Mutating a minibinder against a bacterial short-chain dehydrogenase

Our target was a bacterial short-chain dehydrogenase: MTRIVITGANRGIGLEFVKQYAQEGAEIYALCRSPEEAAELKSIQGDIHIHKVDVTHESECQRFADELDEKSIDILINNAGVYGGDKQSLSNLDFDKFHATLETNLFGPLYMTTALYKNVKDSDNGKIITISSKMGSIGDSSGGMAIYRTSKTAINMAMHALASEAANDNVVFLNLHPGWVQTDMGGEQAPTTPPESVEGLRKVIAKANMTDSGHFYDFQGNELPW

We started from this 86-residue minibinder: RRRDDEVEDMVEFMMEMMMMGDGTAEQLADFMLQFLRSLEDDEEALEDVIRRMLEMFQKAAEKADDDGARRMLQEVMRRLEEYRKR

Computed backbone of the complex, before any changes:
């Protein structure tokens, strides 16, 4: 029985992770800010435990870890995220949104990871997964969207650094891009759907071992440039 | 080639925003139009980018399983068409 923690579980990629892992019979801790408003999450059949956690509050992350006590966690999926608002140009950079975006996209995953690390370490095959974005790649950047890109670059670097420190603990760290546009620059293919993305991401997660730790992959298992 | 990369990144970002459920169709459209205004000094390139964006968004809307995502994509395409006619 795989025990999985998913943040931002009430919508989008997070909700789809819950759906697909529930079909596999996983024990799921689905975290979101407002469970009362999460009707679709509540409707999913399975071994699902819904918890109110705002990942931007370290104390809430720690309280959740305390409630888990000594339960091992096989997979932590840091999925909660925001896009940074509509003012991300040099001429109109919104620093309030910048701060808030870093709280969710950078500090949130770090709060959760540090709070749950002992539980993931206690698993025989513990994995810490961070839903990042190819937008965070400096090597492959076309520019723009400075708030969002910065937040994803920052979490990429942070998790890469932590993976290096955790090398002897047998805990795999992956930064994953869910990939929405499947293109060879002018192909006819439609963007990837959430079900297709999550199916691919789950395969990458399942196959990952310590040789993959600290790396940046897309949902098809292709390594992305930093 | 650089312009192709920028179009792909803009579409990718808009799809990520929709899947996170963060942002409105108006906010996505405003982002897109801001990008297009940067191309207005090259009418041929601007028209090509608009055509490619409309094609990608149409494919995404046809494939979408979620009515909310479909409606959001349709609104973004409507805003793009209005811009094109000016």
């Amino acid at each position: 029985m795989t025990r999985i923690v998913i943040t931002g579980a009430n919508r989008g990629i997070g909700l789809e992770f819950v759906k697909q892992y529930a079909q596999e019979g996983a024990e799921i801790y689905a975290l979101c800010r407002s469970p009362e408003e999460a009707a679709e999450l509540k409707s999913i059949q399975g071994d699902i435990h819904i918890h109110k956690v705002d990942v931007t509050h370290e104390s809430e992350c720690q309280r959740f870890a305390d409630e888990l006590d000594e339960k091992s966690i096989d997979i932590l999926i840091n999925n909660a995220g925001v896009y940074g608002g509509d003012k991300q140009s040099l001429s109109n950079l919104d620093f309030d949104k910048f701060h808030a975006t870093l709280e969710t996209n950078l500090f949130g995953p770090l709060y959760m990871t540090t709070a749950l690390y002992k539980n993931v370490k206690d698993s025989d095959n513990g994995k810490i997964i961070t839903i990042s974005s190819k937008m965070g790649s400096i090597g492959d950047s076309s520019g723009g969207m400075a708030i969002y890109r910065t937040s994803k670059t920052a979490i990429n670097m942070a998790m890469h650094a932590l993976a290096s420190e955790a090398a002897n603990d047998n805990v795999v760290f992956l930064n994953l891009h869910p990939g929405w546009v499947q293109t060879d620059m002018g192909g006819e293919q439609a963007p990837t759907t959430p079900p297709e993305s999550v199916e691919g991401l789950r395969k990458v997660i399942a196959k990952a071992n310590m040789t993959d730790s600290g790396h940046f992959y897309d949902f098809q298992g292709n390594e992305l440039p930093w | 080639r650089r312009r192709d990369d920028e179009v792909e990144d803009m579409v990718e970002f808009m799809m990520e925003m929709m899947m996170m459920g963060d942002g409105t169709a108006e906010q996505l459209a405003d982002f897109m139009l801001q990008f297009l205004r940067s191309l207005e000094d090259d009418e041929e390139a601007l028209e090509d980018v608009i055509r490619r964006m409309l094609e990608m968004f149409q494919k995404a809307a046809e494939k979408a399983d979620d009515d909310g995502a479909r409606r959001m994509l349709q609104e973004v395409m409507r805003r793009l068409e209005e811009y094109r006619k000016r």

The site was mostly loops, including the target's Tyr83, Ser142 and Trp180, alongside helical residues such as Lys134 and Tyr148. The binder's first helix lay across it, flanked by the second and third. All structures and binding effects here were computed, and only experiments could confirm them. Each trial modified the template, meaning the best design so far.

The first trial combined p.Asp4Glu, p.Glu12Tyr, p.Glu16Leu and p.Lys63Pro. On the binder's first helix, Asp4 had no lasting contact, Glu12 hydrogen-bonded to target His177, and Glu16 to target Ser133 and Tyr148. Binder Lys63, on the third, paired with target Glu196. Computed against the template, the result was strongly negative for binding. No reliable bound arrangement emerged. Lost polar bonds or a helix-disrupting proline could have been responsible.

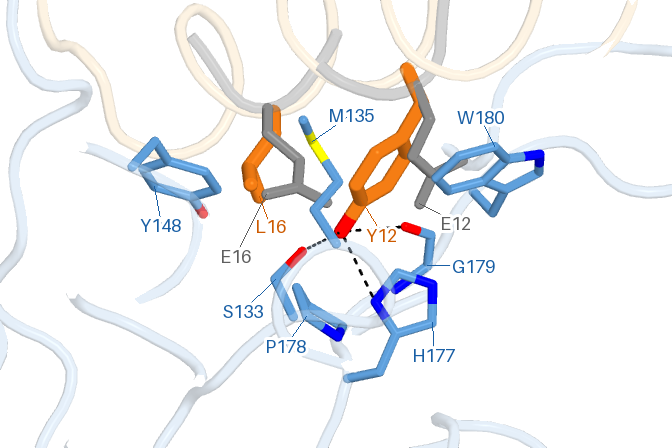
Mutations p.Glu12Tyr and p.Glu16Leu near target Tyr148, His177 and Trp180, with old side chains gray, new ones orange and target residues blue. Each close-up shows one of several predicted models, with close polar atoms joined by dashes; the text counts only contacts that most of the models share.

Next came p.Glu12Leu and p.Met19Phe. Binder Glu12 had bonded to target His177 and the backbone of Trp180 and Val181, while binder Met19 rested on target Trp180 and Pro194. Honestly, this mutant looked like a wash in the prediction. Leu12 lay against target Lys134, Met135, His177 and Trp180, and Phe19 reached target Ile13 and Pro178. Added packing may have offset the lost hydrogen bonds. The template stayed.

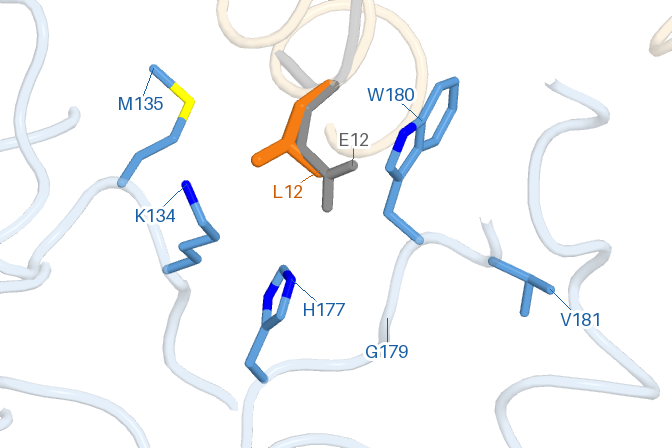
Mutation p.Glu12Leu beside target Lys134, Met135, His177 and Trp180.

We then tried p.Met15Phe and p.Met17Ile, where the first-helix methionines had touched target Trp180 and Tyr83, respectively. Predicted binding improved, and this became the template. Phe15 settled against target Val181 and Pro191, Ile17 kept the tyrosine contact, and binder Glu12 gained a salt bridge to target Lys134. A rigid ring plausibly suited that nonpolar patch, although either mutation could have contributed.

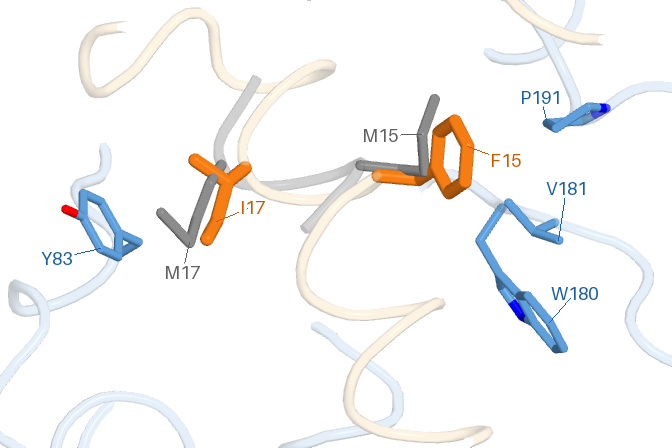
Mutations p.Met15Phe and p.Met17Ile with target Tyr83, Trp180, Val181 and Pro191.

With p.Asp9Asn and p.Glu12Gln, two first-helix acids became amides. They had formed salt bridges with target Arg149 and Lys134, respectively. With the template as baseline, the pair lowered predicted affinity and was dropped. Asn9 still hydrogen-bonded to target Ser142 and Gln12 touched target Trp180, but both bridges vanished. This basic patch probably preferred some negative charge opposite it.

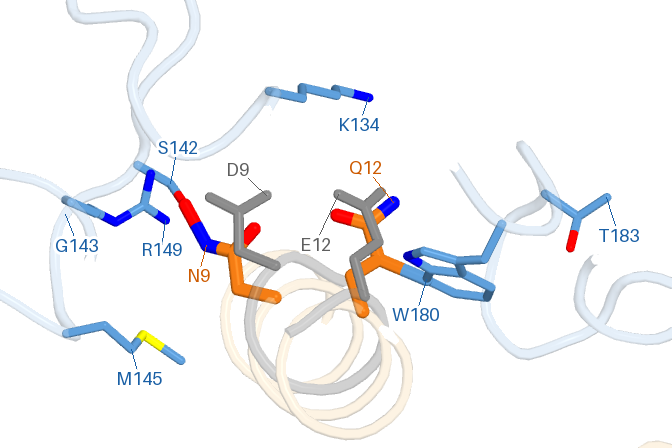
Mutations p.Asp9Asn and p.Glu12Gln near target Lys134, Ser142, Arg149 and Trp180.

The following trial paired p.Asp5Lys with p.Phe31Val. Binder Asp5 had only grazed target Ser142, and Phe31, on the second helix, lay against target Asp86 and Met145. For this variant, the modelled strength of binding grew, and both mutations were carried forward. Lys5 formed a salt bridge and a backbone hydrogen bond with target Asp140, while Val31 retained the Asp86 contact. The new charge pair was a likely contributor, despite the like charge of target Lys134 nearby.

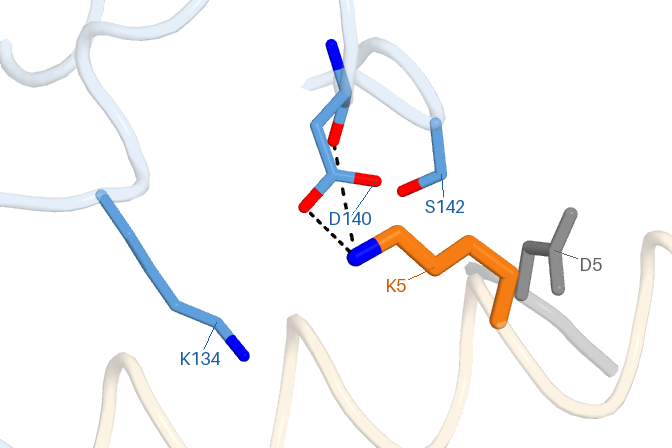
Mutation p.Asp5Lys with target Lys134, Asp140 and Ser142.

Then came p.Met19Leu and p.Ala69Gln. Binder Met19 had touched target Ile13 and Pro178, whereas Ala69, on the fourth helix, had no steady partner. The computed result was flat for binding, leaving the template in place. Leu19 kept the packing and backbone bond with target Ile13, and both new residues touched target Pro194. Position 19 apparently accepted several sizeable hydrophobic side chains.

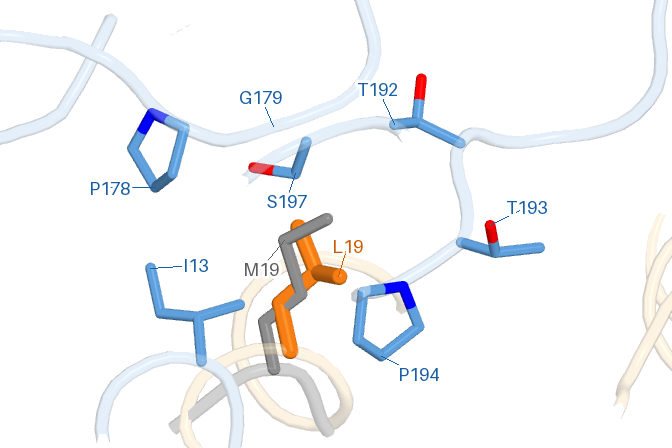
Mutation p.Met19Leu near target Ile13, Pro178 and Pro194.

We moved to p.Arg2Asn and p.Gln34His. Binder Arg2 had brushed target Ser142, and second-helix Gln34 had bonded to the backbone of target Asp86. Frankly, the modelled mutant looked no different in binding, and it was not kept. Neither new residue held a contact, though other binder residues gained packing on target Met185. The original contacts seemed dispensable, or were compensated.

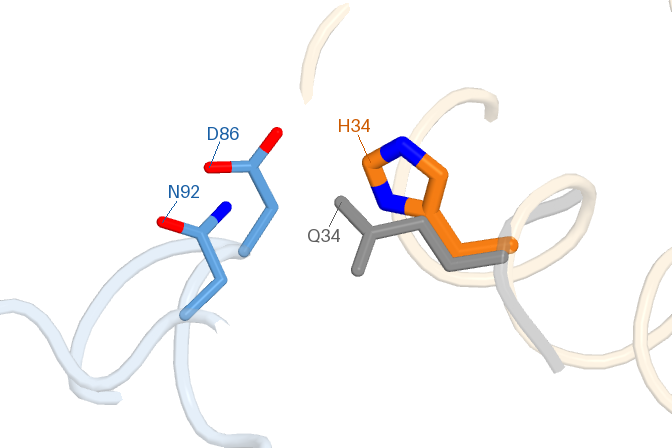
Mutation p.Gln34His near target Asp86 and Asn92.

Another trial combined p.Lys5Asn and p.Gln34Tyr, replacing the binder residues bonded to target Asp140 and Asp86. Predicted binding deteriorated, so the template stood. Tyr34 found a hydrogen bond to target Ser89, but Asn5 merely skimmed target Ser142. Since position 34 had tolerated histidine, the missing salt bridge was the likelier cause.

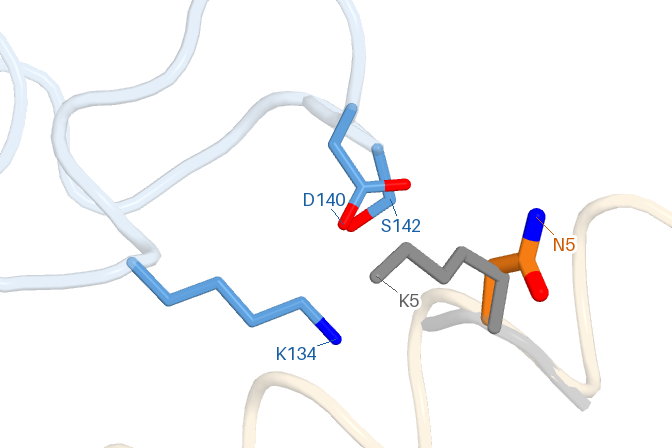
Mutation p.Lys5Asn with target Lys134, Asp140 and Ser142.

Next were p.Phe15Asn, p.Asp22Ile, p.Lys59Arg and p.Lys63Leu. Binder Phe15 had rested on target Trp180 and Pro191, and loop residue Asp22 had paired with target Arg11. On the third helix, Lys59 bonded to the target's Glu188 backbone, and Lys63 to its Pro191 backbone and Glu196. Relative to the template, the set lowered expected affinity and was discarded. Ile22 lay along target Arg11, Gly81, Val82 and Tyr83, but Asn15 and Arg59 made only glancing contacts and Leu63 made none. A looser hold around target Pro191 could explain the loss.

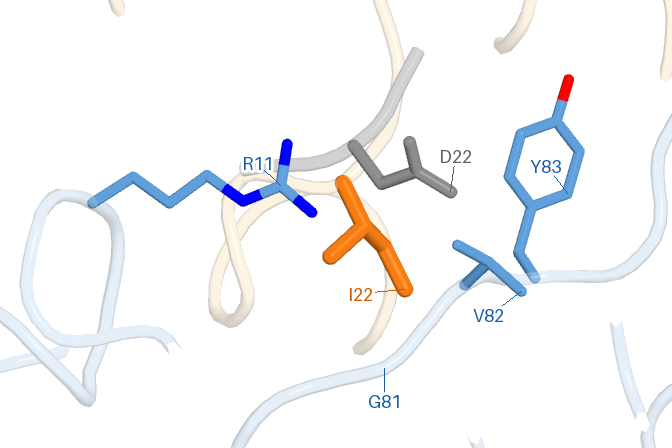
Mutation p.Asp22Ile with target Arg11, Gly81, Val82 and Tyr83.

We then tested p.Glu16Lys and p.Ile17Met. Binder Glu16 had hydrogen-bonded to target Ser133 and Tyr148, and Ile17 had touched target Tyr83. For this variant, predicted binding strength shrank sharply, and we kept the template. Met17 preserved its contact, but Lys16 lost both bonds and sat near target Lys152. Methionine had already served at position 17, so the charge reversal probably did most of the damage.

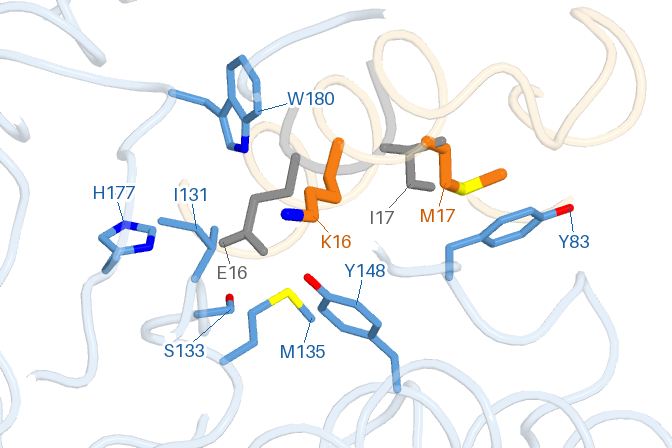
Mutations p.Glu16Lys and p.Ile17Met near target Tyr83, Ser133, Tyr148 and Trp180.

With p.Arg2Ile and p.Lys5Phe, we returned to the binder's amino terminus, where Arg2 grazed target Ser142 and Lys5 paired with target Asp140. Computed against the template, this was negative for binding and went no further. Ile2 had no partner, while Phe5 covered target Asp140, Ser141 and Ser142. Packing apparently could not replace the salt bridge, echoing the asparagine result.

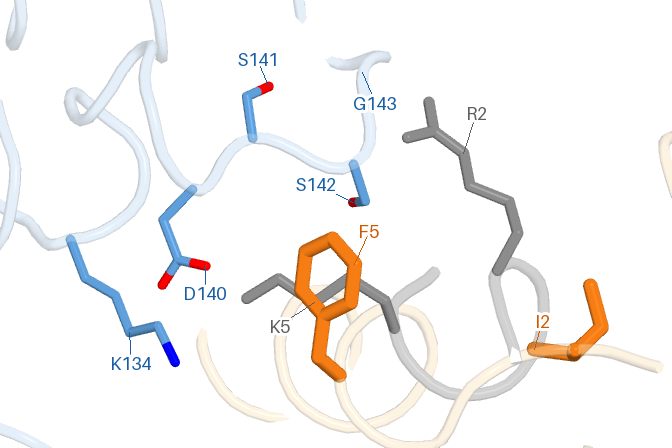
Mutations p.Lys5Phe and p.Arg2Ile near target Asp140, Ser141 and Ser142.

The next set was p.Asp22Ile, p.Arg37Lys, p.Lys59Arg and p.Ala60Gly. Binder Asp22 had bonded to target Arg11 and the Tyr83 backbone, and second-helix Arg37 had no steady contact. Binder Lys59 had bonded to the target's Glu188 backbone, and Ala60 had touched target Pro191. Honestly, this looked like an improvement in the prediction, and it became the template. Ile22 traded polar bonds for packing that included target Gly81, and Arg59 kept the backbone bond while leaning on Glu188. Lys37 remained free and Gly60 scarcely reached the proline.

No single mutation could be credited. Still, Ile22 and Arg59 had also appeared in the earlier, weaker set, suggesting that its trouble lay in replacing binder Phe15 or Lys63.

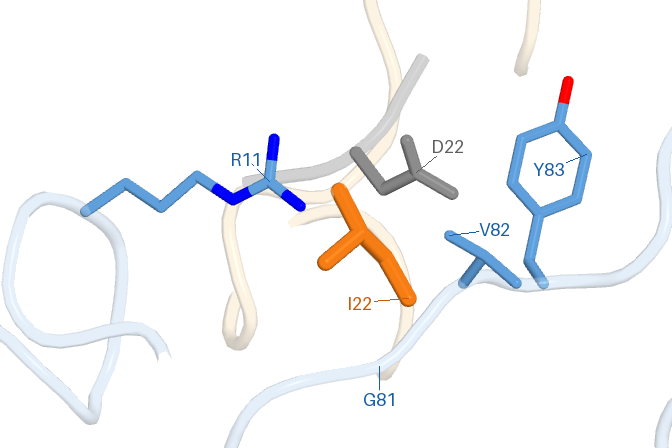
Mutation p.Asp22Ile beside target Arg11, Gly81, Val82 and Tyr83.

Then we combined p.Glu8Tyr, p.Glu16Asp, p.Arg52Gln and p.Arg59Asn. Binder Glu8 had touched target Met185, Glu16 had bonded to target Ser133 and Tyr148, and Arg59 to the target's Glu188 backbone; third-helix Arg52 had no lasting partner. Modelled binding deteriorated, and the template remained. Tyr8 bonded to target Gln182, Asp16 kept both hydrogen bonds, Gln52 stayed free, and Asn59 lost the backbone bond. That loss, or a poorer fit of the shorter acid, might have mattered.

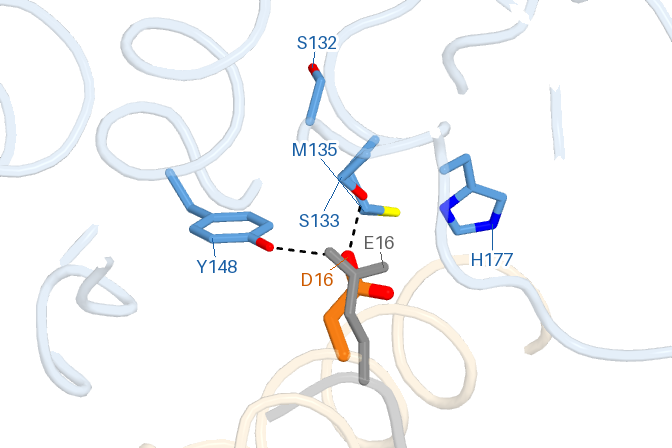
Mutation p.Glu16Asp near target Ser133, Tyr148 and His177.

We next tried p.Glu6Leu and p.Phe35Tyr. Binder Glu6 had just brushed target Ser142, and second-helix Phe35 had no steady target contact. Taking the template as baseline, the pair reduced predicted affinity and was set aside. Leu6 rested on the serine, Tyr35 found no partner, and binder Met56 lost target Trp180. The contacts offered no clear explanation.

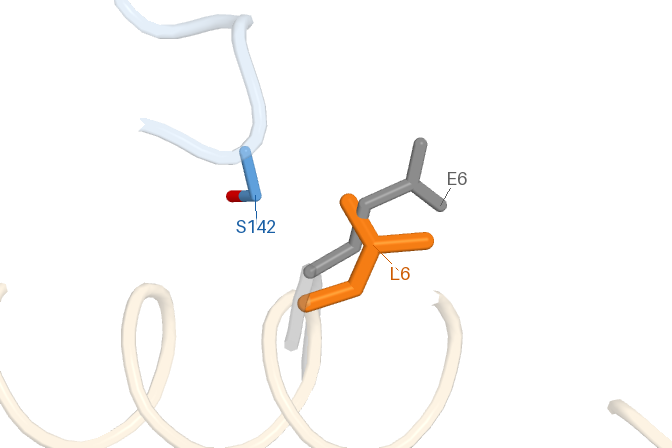
Mutation p.Glu6Leu beside target Ser142.

Then came p.Phe15Asn and p.Gln27Glu. Binder Phe15 had lain against target Trp180 and Pro191, and second-helix Gln27 against target Tyr83. For this variant, computed binding strength shrank, so neither was retained. Glu27 still touched the tyrosine. Asn15 kept the proline contact and bonded to the target's Thr192 backbone, but left Trp180. Both asparagine trials were consistent with this patch preferring a large nonpolar group.

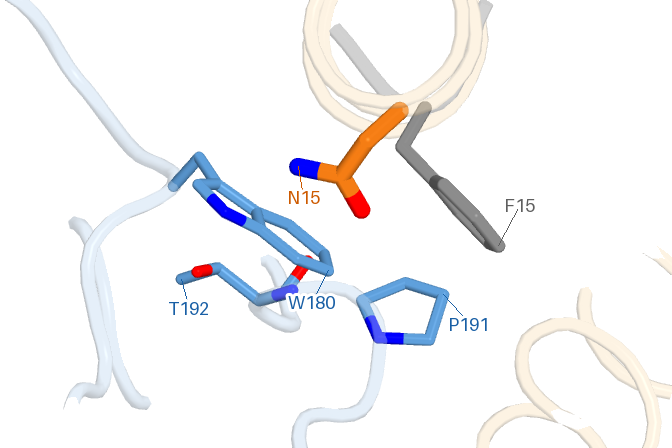
Mutation p.Phe15Asn with target Trp180, Pro191 and Thr192.

Another pair was p.Phe13Asn and p.Glu16Asp. Binder Phe13 had nestled among target Tyr83, Met135, Met145 and Tyr148, next to Glu16 and its bonds to target Ser133 and Tyr148. Computed against the template, the outcome was strongly negative for binding, and the pair was rejected. Asn13 kept only the methionines, Asp16 lost both bonds, and binder Asp9 lost target Arg149. Aspartate had managed those bonds earlier, so removing the ring may have unseated the helix.

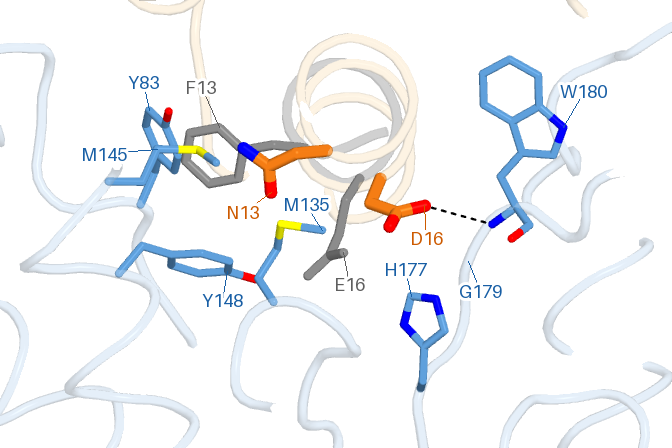
Mutations p.Phe13Asn and p.Glu16Asp near target Tyr83, Met135, Met145 and Tyr148.

We also tested p.Glu16Arg and p.Met20Thr. Binder Glu16 had again bonded to target Ser133 and Tyr148, while Met20, ending the first helix, touched target Ile131. Frankly, the prediction looked like a large step backward, and the template held. Arg16 bonded to target Tyr148 and the Ser132 backbone but approached target Lys152, while Thr20 only grazed target Arg11. Repulsion, as with lysine, probably compounded the lost hydrophobic contact.

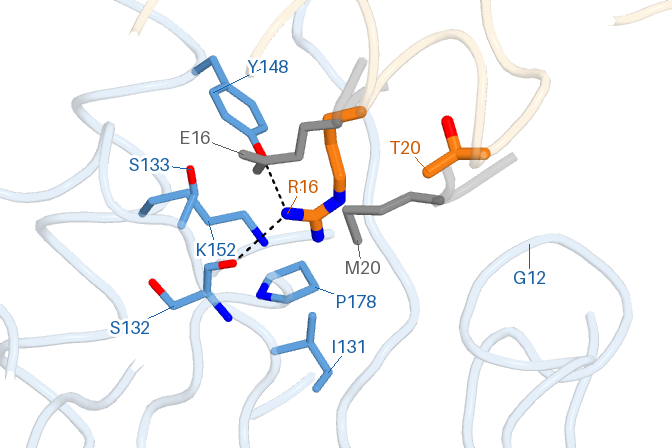
Mutations p.Glu16Arg and p.Met20Thr near target Ile131, Ser132, Tyr148 and Lys152.

The best design came from the twelfth trial and carried p.Asp5Lys, p.Met15Phe, p.Met17Ile, p.Asp22Ile, p.Phe31Val, p.Arg37Lys, p.Lys59Arg and p.Ala60Gly. It was predicted to bind far better than the start, with a confidently modelled interface.

Its sequence was: RRRDKEVEDMVEFMFEIMMMGIGTAEQLADVMLQFLKSLEDDEEALEDVIRRMLEMFQRGAEKADDDGARRMLQEVMRRLEEYRKR

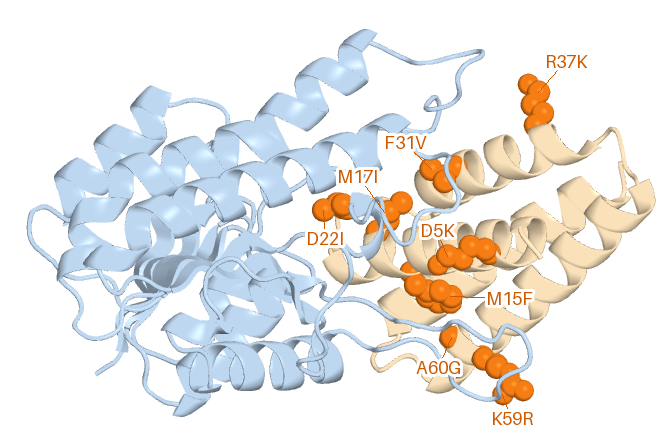
The final complex, with the target pale blue, the binder pale orange and side chains that differ from the start as orange spheres.

So what did this target want? Remembering that mutations always came in groups, the predictions favored an interface carried by the binder's first helix. They favored glutamate at 16 for target Ser133 and Tyr148, lysine at 5 for target Asp140, and acids at 9 and 12 for target Arg149 and Lys134, although leucine at 12 was tolerated alongside Phe19. They favored phenylalanine at 13, among the target's tyrosines and methionines, and at 15, against its Trp180 and Pro191, with hydrophobic residues at 17, 19 and 20. On the flanks, the preferred combination placed Ile22 by target Val82 and Tyr83, and long basic side chains at 59 and 63 by target Glu188 and Glu196.

The predictions argued above all against positive charge at binder position 16, near target Lys152. They also disfavored designs that replaced either phenylalanine with a small polar residue, neutralized both acids at 9 and 12, or gave up the lysine at 5 or 63.